# Substitutions in a nanobody against a bacterial DUF3892 domain-containing protein

The target is a DUF3892 domain-containing protein from bacteria.

Target sequence: MIFITHVRMAKGTEHEHISDVKWRDENGKIGSNTVKEMVDLIKKNKVVVNVKDGEKIVPVVVVDDSYLRTKADGKLTNNLLSLPRF

Starting nanobody, numbered sequentially: EVQLVESGGGVVQPGGSLRLSCAASGFTFSKYSMSWVRQAPGKGPEWVSSILPRRNFPLYADSVKGRFTISRDNSKNTLYLQMNSLRPEDTALYYCARDGFNSDSSSGFGYYDHSSQGTLVTVSS

A model of the two together, with the target as the first chain:
């Protein structure tokens, strides 16, 4: 599984305006991808993507086949917008 | 027996290109994520690129993105790394590695369970 660590915003402050993410895996790989690529990785490659909030691991889900949000306890949450920018 | 045998290293000038190959045998190549890793003299291993089994999706370290292209030919059990716009800091021993995961749900994010011996790439004027 991978963890999103940073987000890059373009043309706004909402989830739909996240353009790119930086991520790390459990083994020290560090990369970055566009949100379009991340959507494909989740939906088509079945890559498991999370955000770490302290000790909590919060799943990342695809919304409208186009952008990313976190989801906890069956509800969409805002953990991606709280991440550092890069 | 799992075997990975790389080739294609050499000496090039800055701005030059090389293509590395990694011949695989002893396992179902198409089901595994494959990676290139490099190690400069006196330094630890650095992940370069991976290619996922589902849809052959490539992933890159930021330091090589836009310059290197990973690919695979499942009919030939061969992994490739096309390296363009080479820089002196790309000088390293390059080796290919198999990801220990063989799962559709965990692509490119396992432990390397087999690796090749490596081929030296030297970028210098």
């Amino acid at each position: 599984m991978i963890f999103i660590t940073h987000v890059r915003m373009a043309k706004g402050t909402e989830h739909e305006h996240i353009s790119d993410v930086k991520w790390r895996d459990e083994n020290g790989k560090i990369g970055s991808n566009t949100v379009k690529e991340m959507v494909d990785l989740i939906k088509k490659n079945k890559v498991v993507v999370n955000v770490k909030d302290g000790e909590k691991i919060v799943p990342v889900v695809v919304v409208d086949d186009s952008y990313l949000r976190t989801k906890a306890d069956g509800k969409l949450t805002n953990n991606l917008l709280s991440l550092p920018r890069f | 027996e799992v075997q990975l045998v790389e080739s294609g290293g050499g000496v090039v000038q800055p701005g030059g290109s090389l293509r590395l190959s990694c011949a695989a045998s002893g396992f179902t190549f198409s089901k595994y994520s494959m990676s290139w890793v490099r190690q400069a003299p006196g330094k630890g291993p650095e992940w370069v690129s991976s290619i996922l089994p589902r849809r052959n999706f490539p992933l890159y370290a930021d330091s090589v993105k836009g310059r290197f292209t990973i690919s695979r030919d499942n009919s030939k059990n061969t992994l490739y790394l096309q390296m363009n716009s080479l820089r002196p800091e790309d000088t390293a021993l390059y080796y290919c590695a198999r990801d220990g995961f063989n799962s559709d749900s965990s692509s490119g994010f396992g432990y390397y369970d087999h690796s090749s011996q490596g081929t030296l790439v030297t970028v210098s004027s």

All structures and binding outcomes here are computed rather than measured.

## Round 1: L52F and R55N

Binder L52 rests against target N45, while binder R55 forms a salt bridge with target D40, lies against K44 and hydrogen-bonds to N45. Introduced together, L52F and R55N are a large predicted setback for binding. The variant cannot be placed reliably on the target. Asparagine cannot keep the salt bridge, and phenylalanine may crowd the target helix, but their effects are not separated.

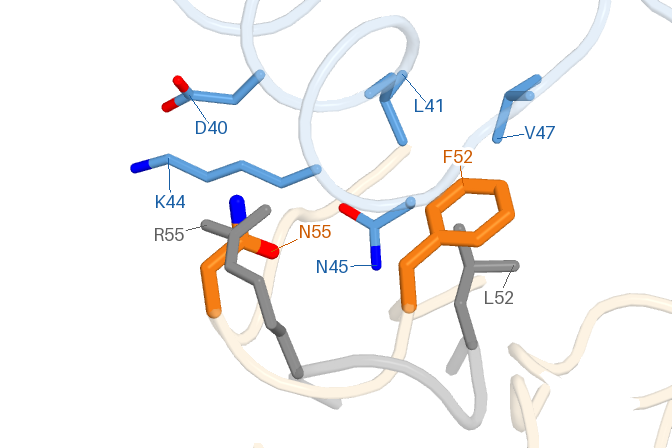
L52F and R55N near target D40, K44 and N45, with old side chains gray, new ones orange and target residues blue. Dashes in these pictures mark polar contacts in a single prediction; the discussion ignores those that don't recur across predictions.

## Round 2: L59R and D104Y

Binder L59 packs against target W23, and binder D104 has no steady partner. The L59R/D104Y mutant is predicted to bind far less avidly than the working design, still the starting sequence. Its position is uncertain, but a charged arginine plausibly suits the tryptophan surface less well than leucine does.

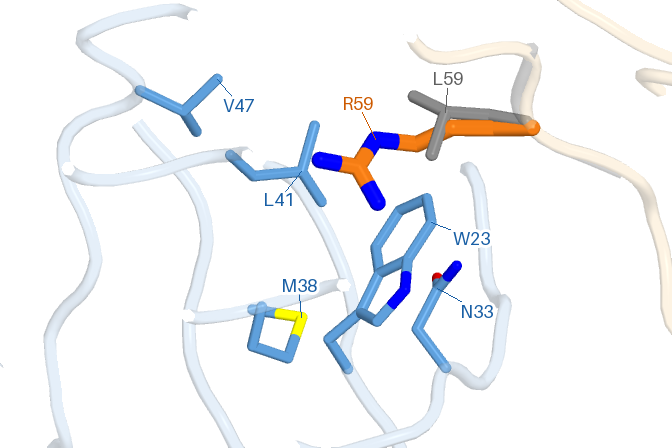
L59R overlaid on the earlier pose, near target W23, N33 and M38.

## Round 3: R54S and L59V

Binder R54 meets target N45 through packing and a backbone hydrogen bond, and binder L59 covers target W23. Carrying R54S and L59V, the modelled complex appears much less stable than that of the working design. No dependable arrangement emerges. Both side chains become shorter and may no longer reach their partners.

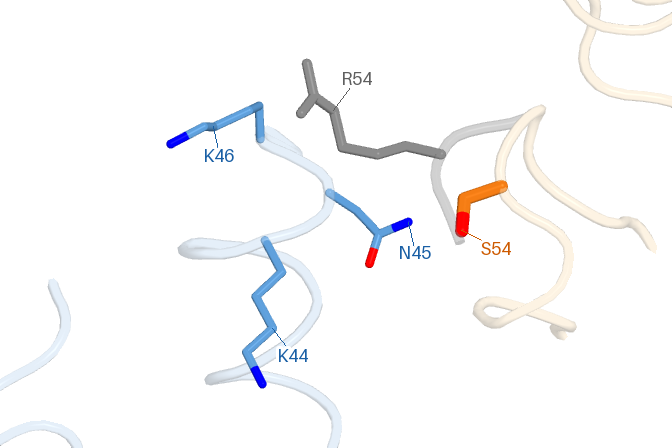
R54S overlaid on the earlier pose, beside target K44, N45 and K46.

## Round 4: S50G, F109Y and G110V

Binder F109 sits against target I2, W23, D25 and V47, with a backbone hydrogen bond to N27. Binder S50 grazes target K29, and binder G110 grazes target N27 and K29. Following S50G, F109Y and G110V, predicted affinity falls sharply relative to the working design. The new contacts are unresolved. Tyrosine may push a hydroxyl into a largely nonpolar site, and valine may restrict the binder loop.

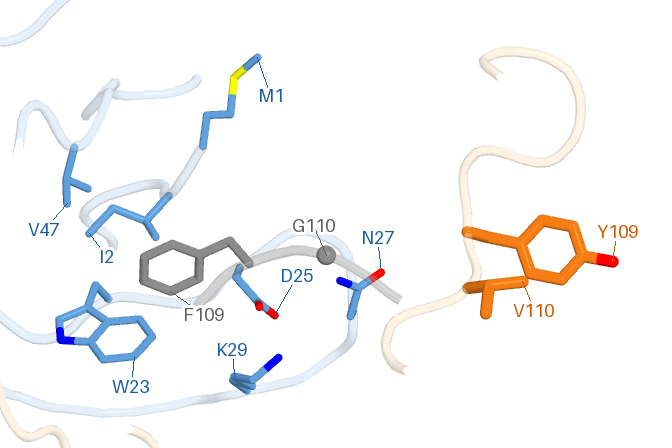
F109Y and G110V on the earlier pose, with target I2, W23, N27 and K29.

## Round 5: R55K and F109L

R55K alters the binder's salt-bridge partner for target D40, and F109L replaces the ring lying against target I2 and W23. The variant is expected to associate far less readily than the working design. It has no trustworthy bound model. Although charge and hydrophobicity are conserved, lysine lacks arginine's spread of hydrogen-bond donors and leucine lacks a flat face, so shape may matter at either site.

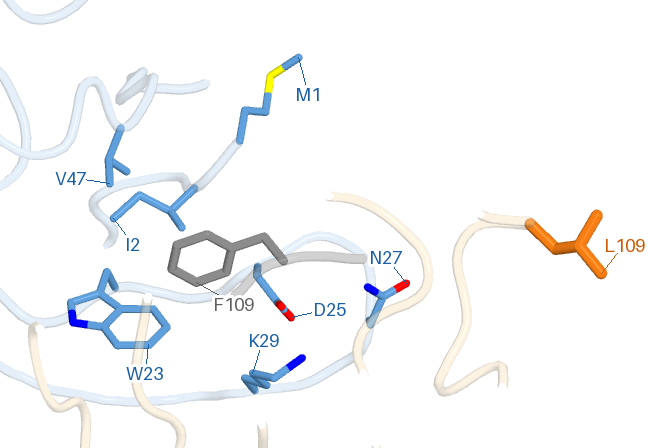
F109L on the earlier pose, among target I2, W23, D25 and V47.

## Round 6: L52F, R55N and G110K

Binder L52 and R55 both contact target N45, while binder G110 lightly touches target N27 and K29. With L52F, R55N and G110K swapped in, the nanobody ends up a weaker predicted binder than the working design. The loss is milder than in round 1, which differs only by G110K. Lysine may therefore help in this background, but there is no reliable pose to show how.

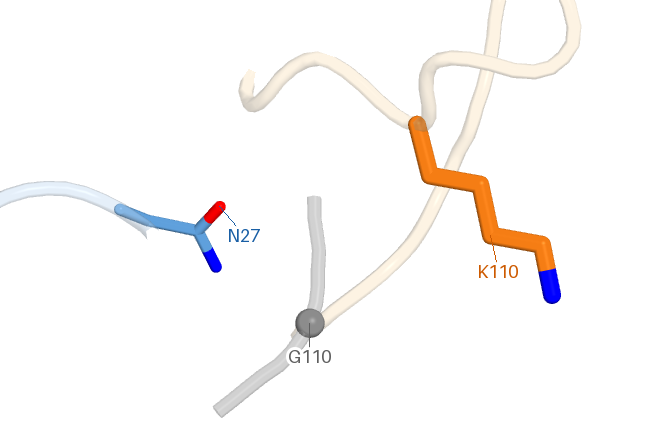
G110K overlaid on the earlier pose, next to target N27.

## Round 7: R55G, D104R and F109Y

Binder R55 pairs with target D40, binder D104 makes no lasting contact, and binder F109 occupies the patch around target W23. Together, R55G, D104R and F109Y are a major setback for computed binding against the working design. The binding geometry is undetermined. Glycine removes the salt-bridging side chain, and tyrosine may add the same polar mismatch proposed in round 4.

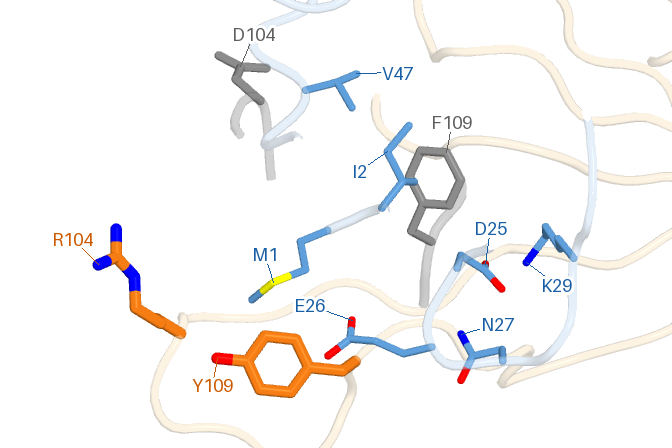
F109Y and D104R on the earlier pose, with target I2, D25, E26 and N27.

## Round 8: L59F and F109I

Binder L59 and F109 both lean on target W23. The L59F/F109I mutant is expected to bind much less avidly than the working design. Its placement is unreliable. The pair exchanges aromatic and aliphatic character between the two positions, which suggests that hydrophobicity alone is not enough around this tryptophan.

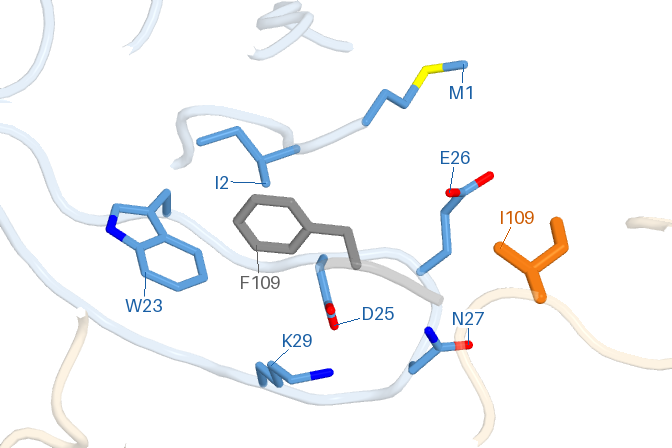
F109I on the earlier pose, near target I2, W23 and D25.

## Round 9: S35G, D104K and G110M

Binder S35 skims target K29, binder G110 skims target N27 and K29, and binder D104 has no regular partner. With S35G, D104K and G110M, the predicted complex appears far less stable than that of the working design. No clear pose results, and the sparse original contacts do not explain the loss. Altered loop shape or charge is a possible cause.

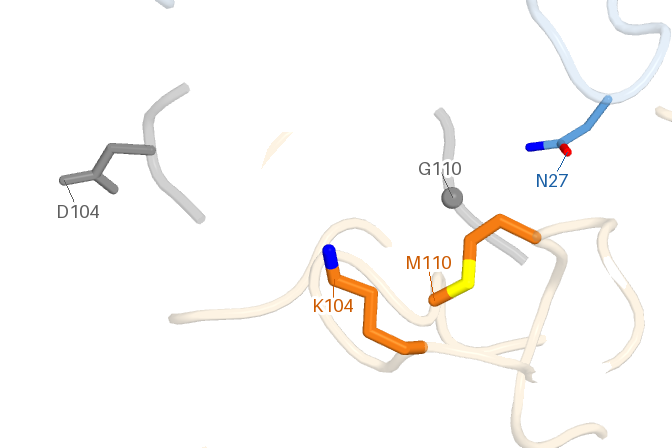
G110M and D104K overlaid on the earlier pose, with target N27.

## Round 10: G108E and F109R

Binder G108 makes a backbone hydrogen bond to target K29, and binder F109 covers target I2, W23 and V47. After G108E and F109R, computed affinity decreases steeply from that of the working design. New contacts cannot be assigned. Arginine probably fits the nonpolar patch poorly, and glutamate may disfavor a backbone shape open to glycine.

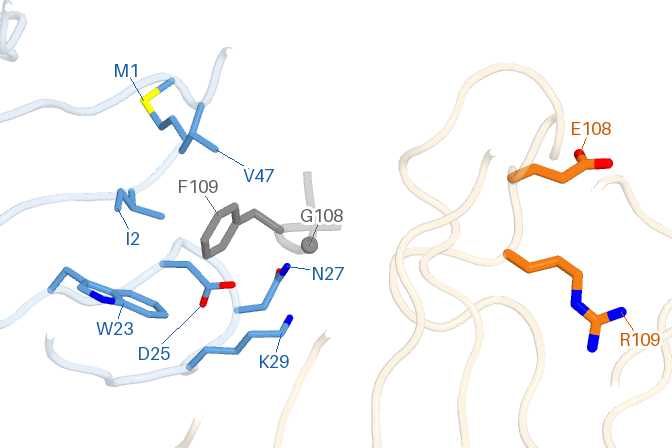
F109R and G108E on the earlier pose, near target W23, D25, K29 and V47.

## Round 11: L52K, F57N and F109I

Along the target helix, binder L52 touches N45 and binder F57 lies over E37 and L41, while binder F109 meets the target's W23 patch. The L52K/F57N/F109I variant is predicted to associate less readily than the working design. Lost aromatic packing is a plausible cause. With no credible pose, it is unclear why the drop is smaller than in round 8, which shares F109I.

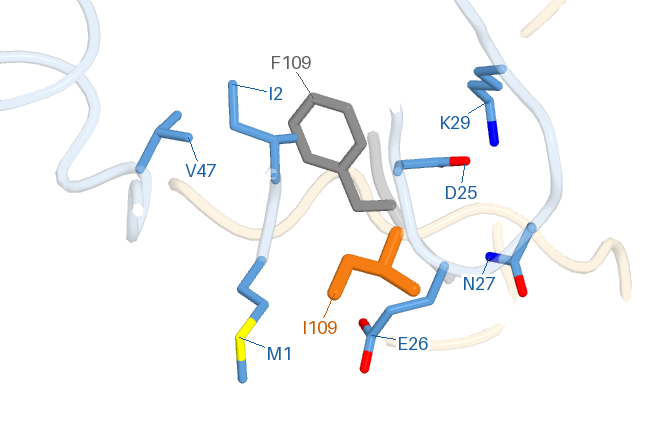
F109I overlaid on the earlier pose, with target I2, D25, N27 and V47.

## Round 12: S50T and S107I

Binder S50 only brushes target K29, and binder S107 has no consistent contact. With S50T and S107I swapped in, the nanobody ends up a stronger predicted binder and becomes the working design.

Binder I107 now packs against target V47, T50 still just brushes target K29, and binder D99 gains a salt bridge to that lysine. The added nonpolar contact may help, or threonine's extra methyl group may steady the binder around target K29. This round cannot distinguish the two.

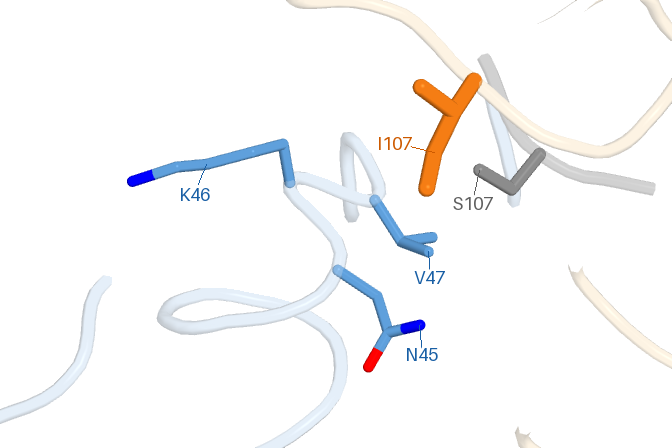
S107I beside target N45, K46 and V47.

## Round 13: T50S and F101Y

Binder T50 is in marginal contact with target K29, and binder F101 has no steady contact. Introduced into the working design, T50S and F101Y are a predicted setback for binding, and the variant is not kept.

Neither position changes its own contacts. Elsewhere, binder F57 gains packing with target N45, but binder R54 loses its backbone hydrogen bond to that residue, and binder F109 comes away from target W23 and K29. The effect seems indirect and is consistent with a supporting role for T50.

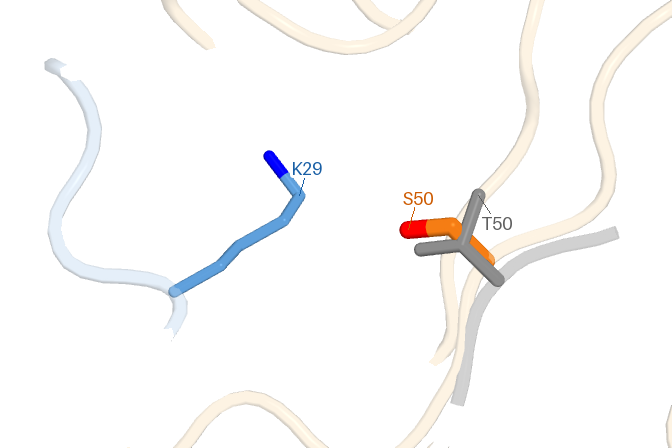
T50S next to target K29.

## Round 14: F101Y, S103D and I107S

Binder F101 and S103 lack stable target contacts, while binder I107 rests on target V47. The F101Y/S103D/I107S mutant is predicted to bind far more avidly than the working design and replaces it.

The restored S107 hydrogen-bonds to the backbone of target K46 while keeping contact with V47, and binder F109 regains packing against that valine. A small hydroxyl side chain may suit this target loop, although serine made neither contact in the starting design. Binder Y101 and D103 still have no steady partners, so any contribution is probably indirect. F101Y also occurs in round 13 and evidently does not guarantee a gain.

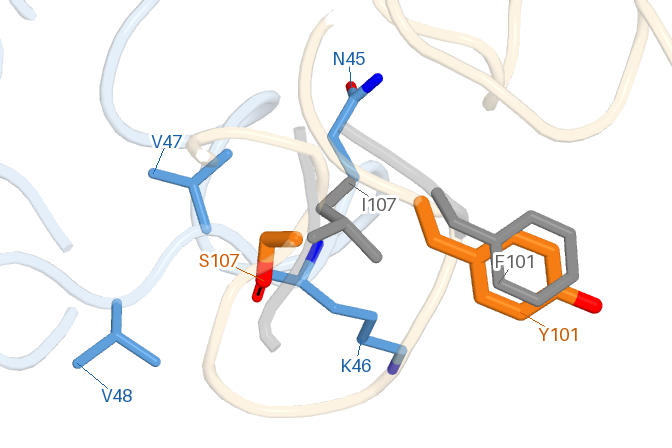
I107S and F101Y, with target N45, K46, V47 and V48.

## Round 15: R55K and F109V

Binder R55 bonds with target D40 and N45 while lying close to the like-charged K44. Binder F109 now contacts target I2, W23, D25, K29 and V47. Carrying R55K and F109V, the modelled complex appears far less stable than that of the working design, which is retained. The variant has no well-defined pose. As in round 5, lysine may miss arginine's bonding geometry, and a smaller aliphatic residue probably underfills the ring's site.

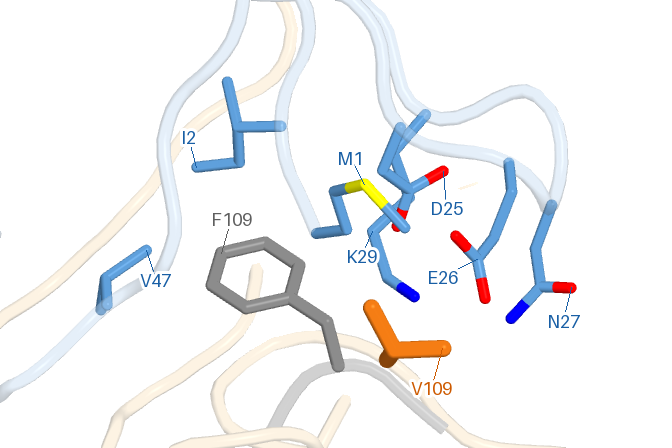
F109V among target I2, D25, K29 and V47.

## Round 16: S107F and G110Q

Binder S107 hydrogen-bonds to the backbone of target K46 and touches V47, while binder G110 makes a backbone hydrogen bond to target N27. Following S107F and G110Q, predicted affinity decreases greatly relative to the working design, and neither substitution is kept.

Binder F107 packs against target I2 and V47 without the hydrogen bond, and Q110 only grazes target N27. Binder R54 loses contact with target K46, and binder F109 with target V47. The new ring may compete with F109, while glutamine may disturb the backbone at position 110.

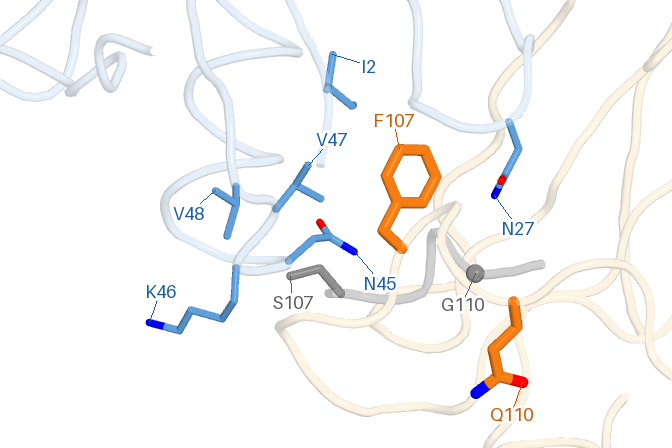
S107F and G110Q near target I2, N27, K46 and V47.

## The design carrying S50T, F101Y and S103D

The round 14 variant ranks highest, with predicted binding far better than that of the start. It differs by S50T, F101Y and S103D, position 107 having returned to serine.

Final sequence: EVQLVESGGGVVQPGGSLRLSCAASGFTFSKYSMSWVRQAPGKGPEWVSTILPRRNFPLYADSVKGRFTISRDNSKNTLYLQMNSLRPEDTALYYCARDGYNDDSSSGFGYYDHSSQGTLVTVSS

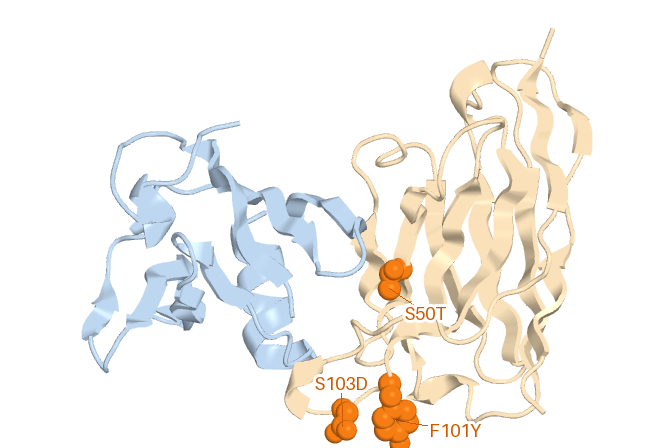
The whole final complex, with the target pale blue, the binder pale orange and the S50T, F101Y and S103D side chains as orange spheres.

## What the predictions favor

The predictions favor phenylalanine at binder position 109, against target I2, W23 and V47, with binder L59 and W47 also packing on W23. At the target helix, they favor arginine at binder position 55 to engage D40 and N45, flanked by the nonpolar binder residues L52 and F57 and by R54. Every variant that changes F109, L59 or R55 ranks lower, even with conservative replacements, though each also carries other substitutions.

Polar contacts surround this core. Binder D99 pairs with target K29, and binder D62 and K65 hydrogen-bond to target S32, although none of these positions is varied. In the top design, a small hydrogen-bond donor at binder position 107 meets the backbone of target K46, and glycine at 110 bonds to target N27. Binder T50, Y101 and D103 are favored as a set despite little direct contact.

The predictions argue against shortening R55, adding charge at binder positions 59 or 109, exchanging the F109 ring for tyrosine or an aliphatic group, and enlarging positions 107 and 110 together.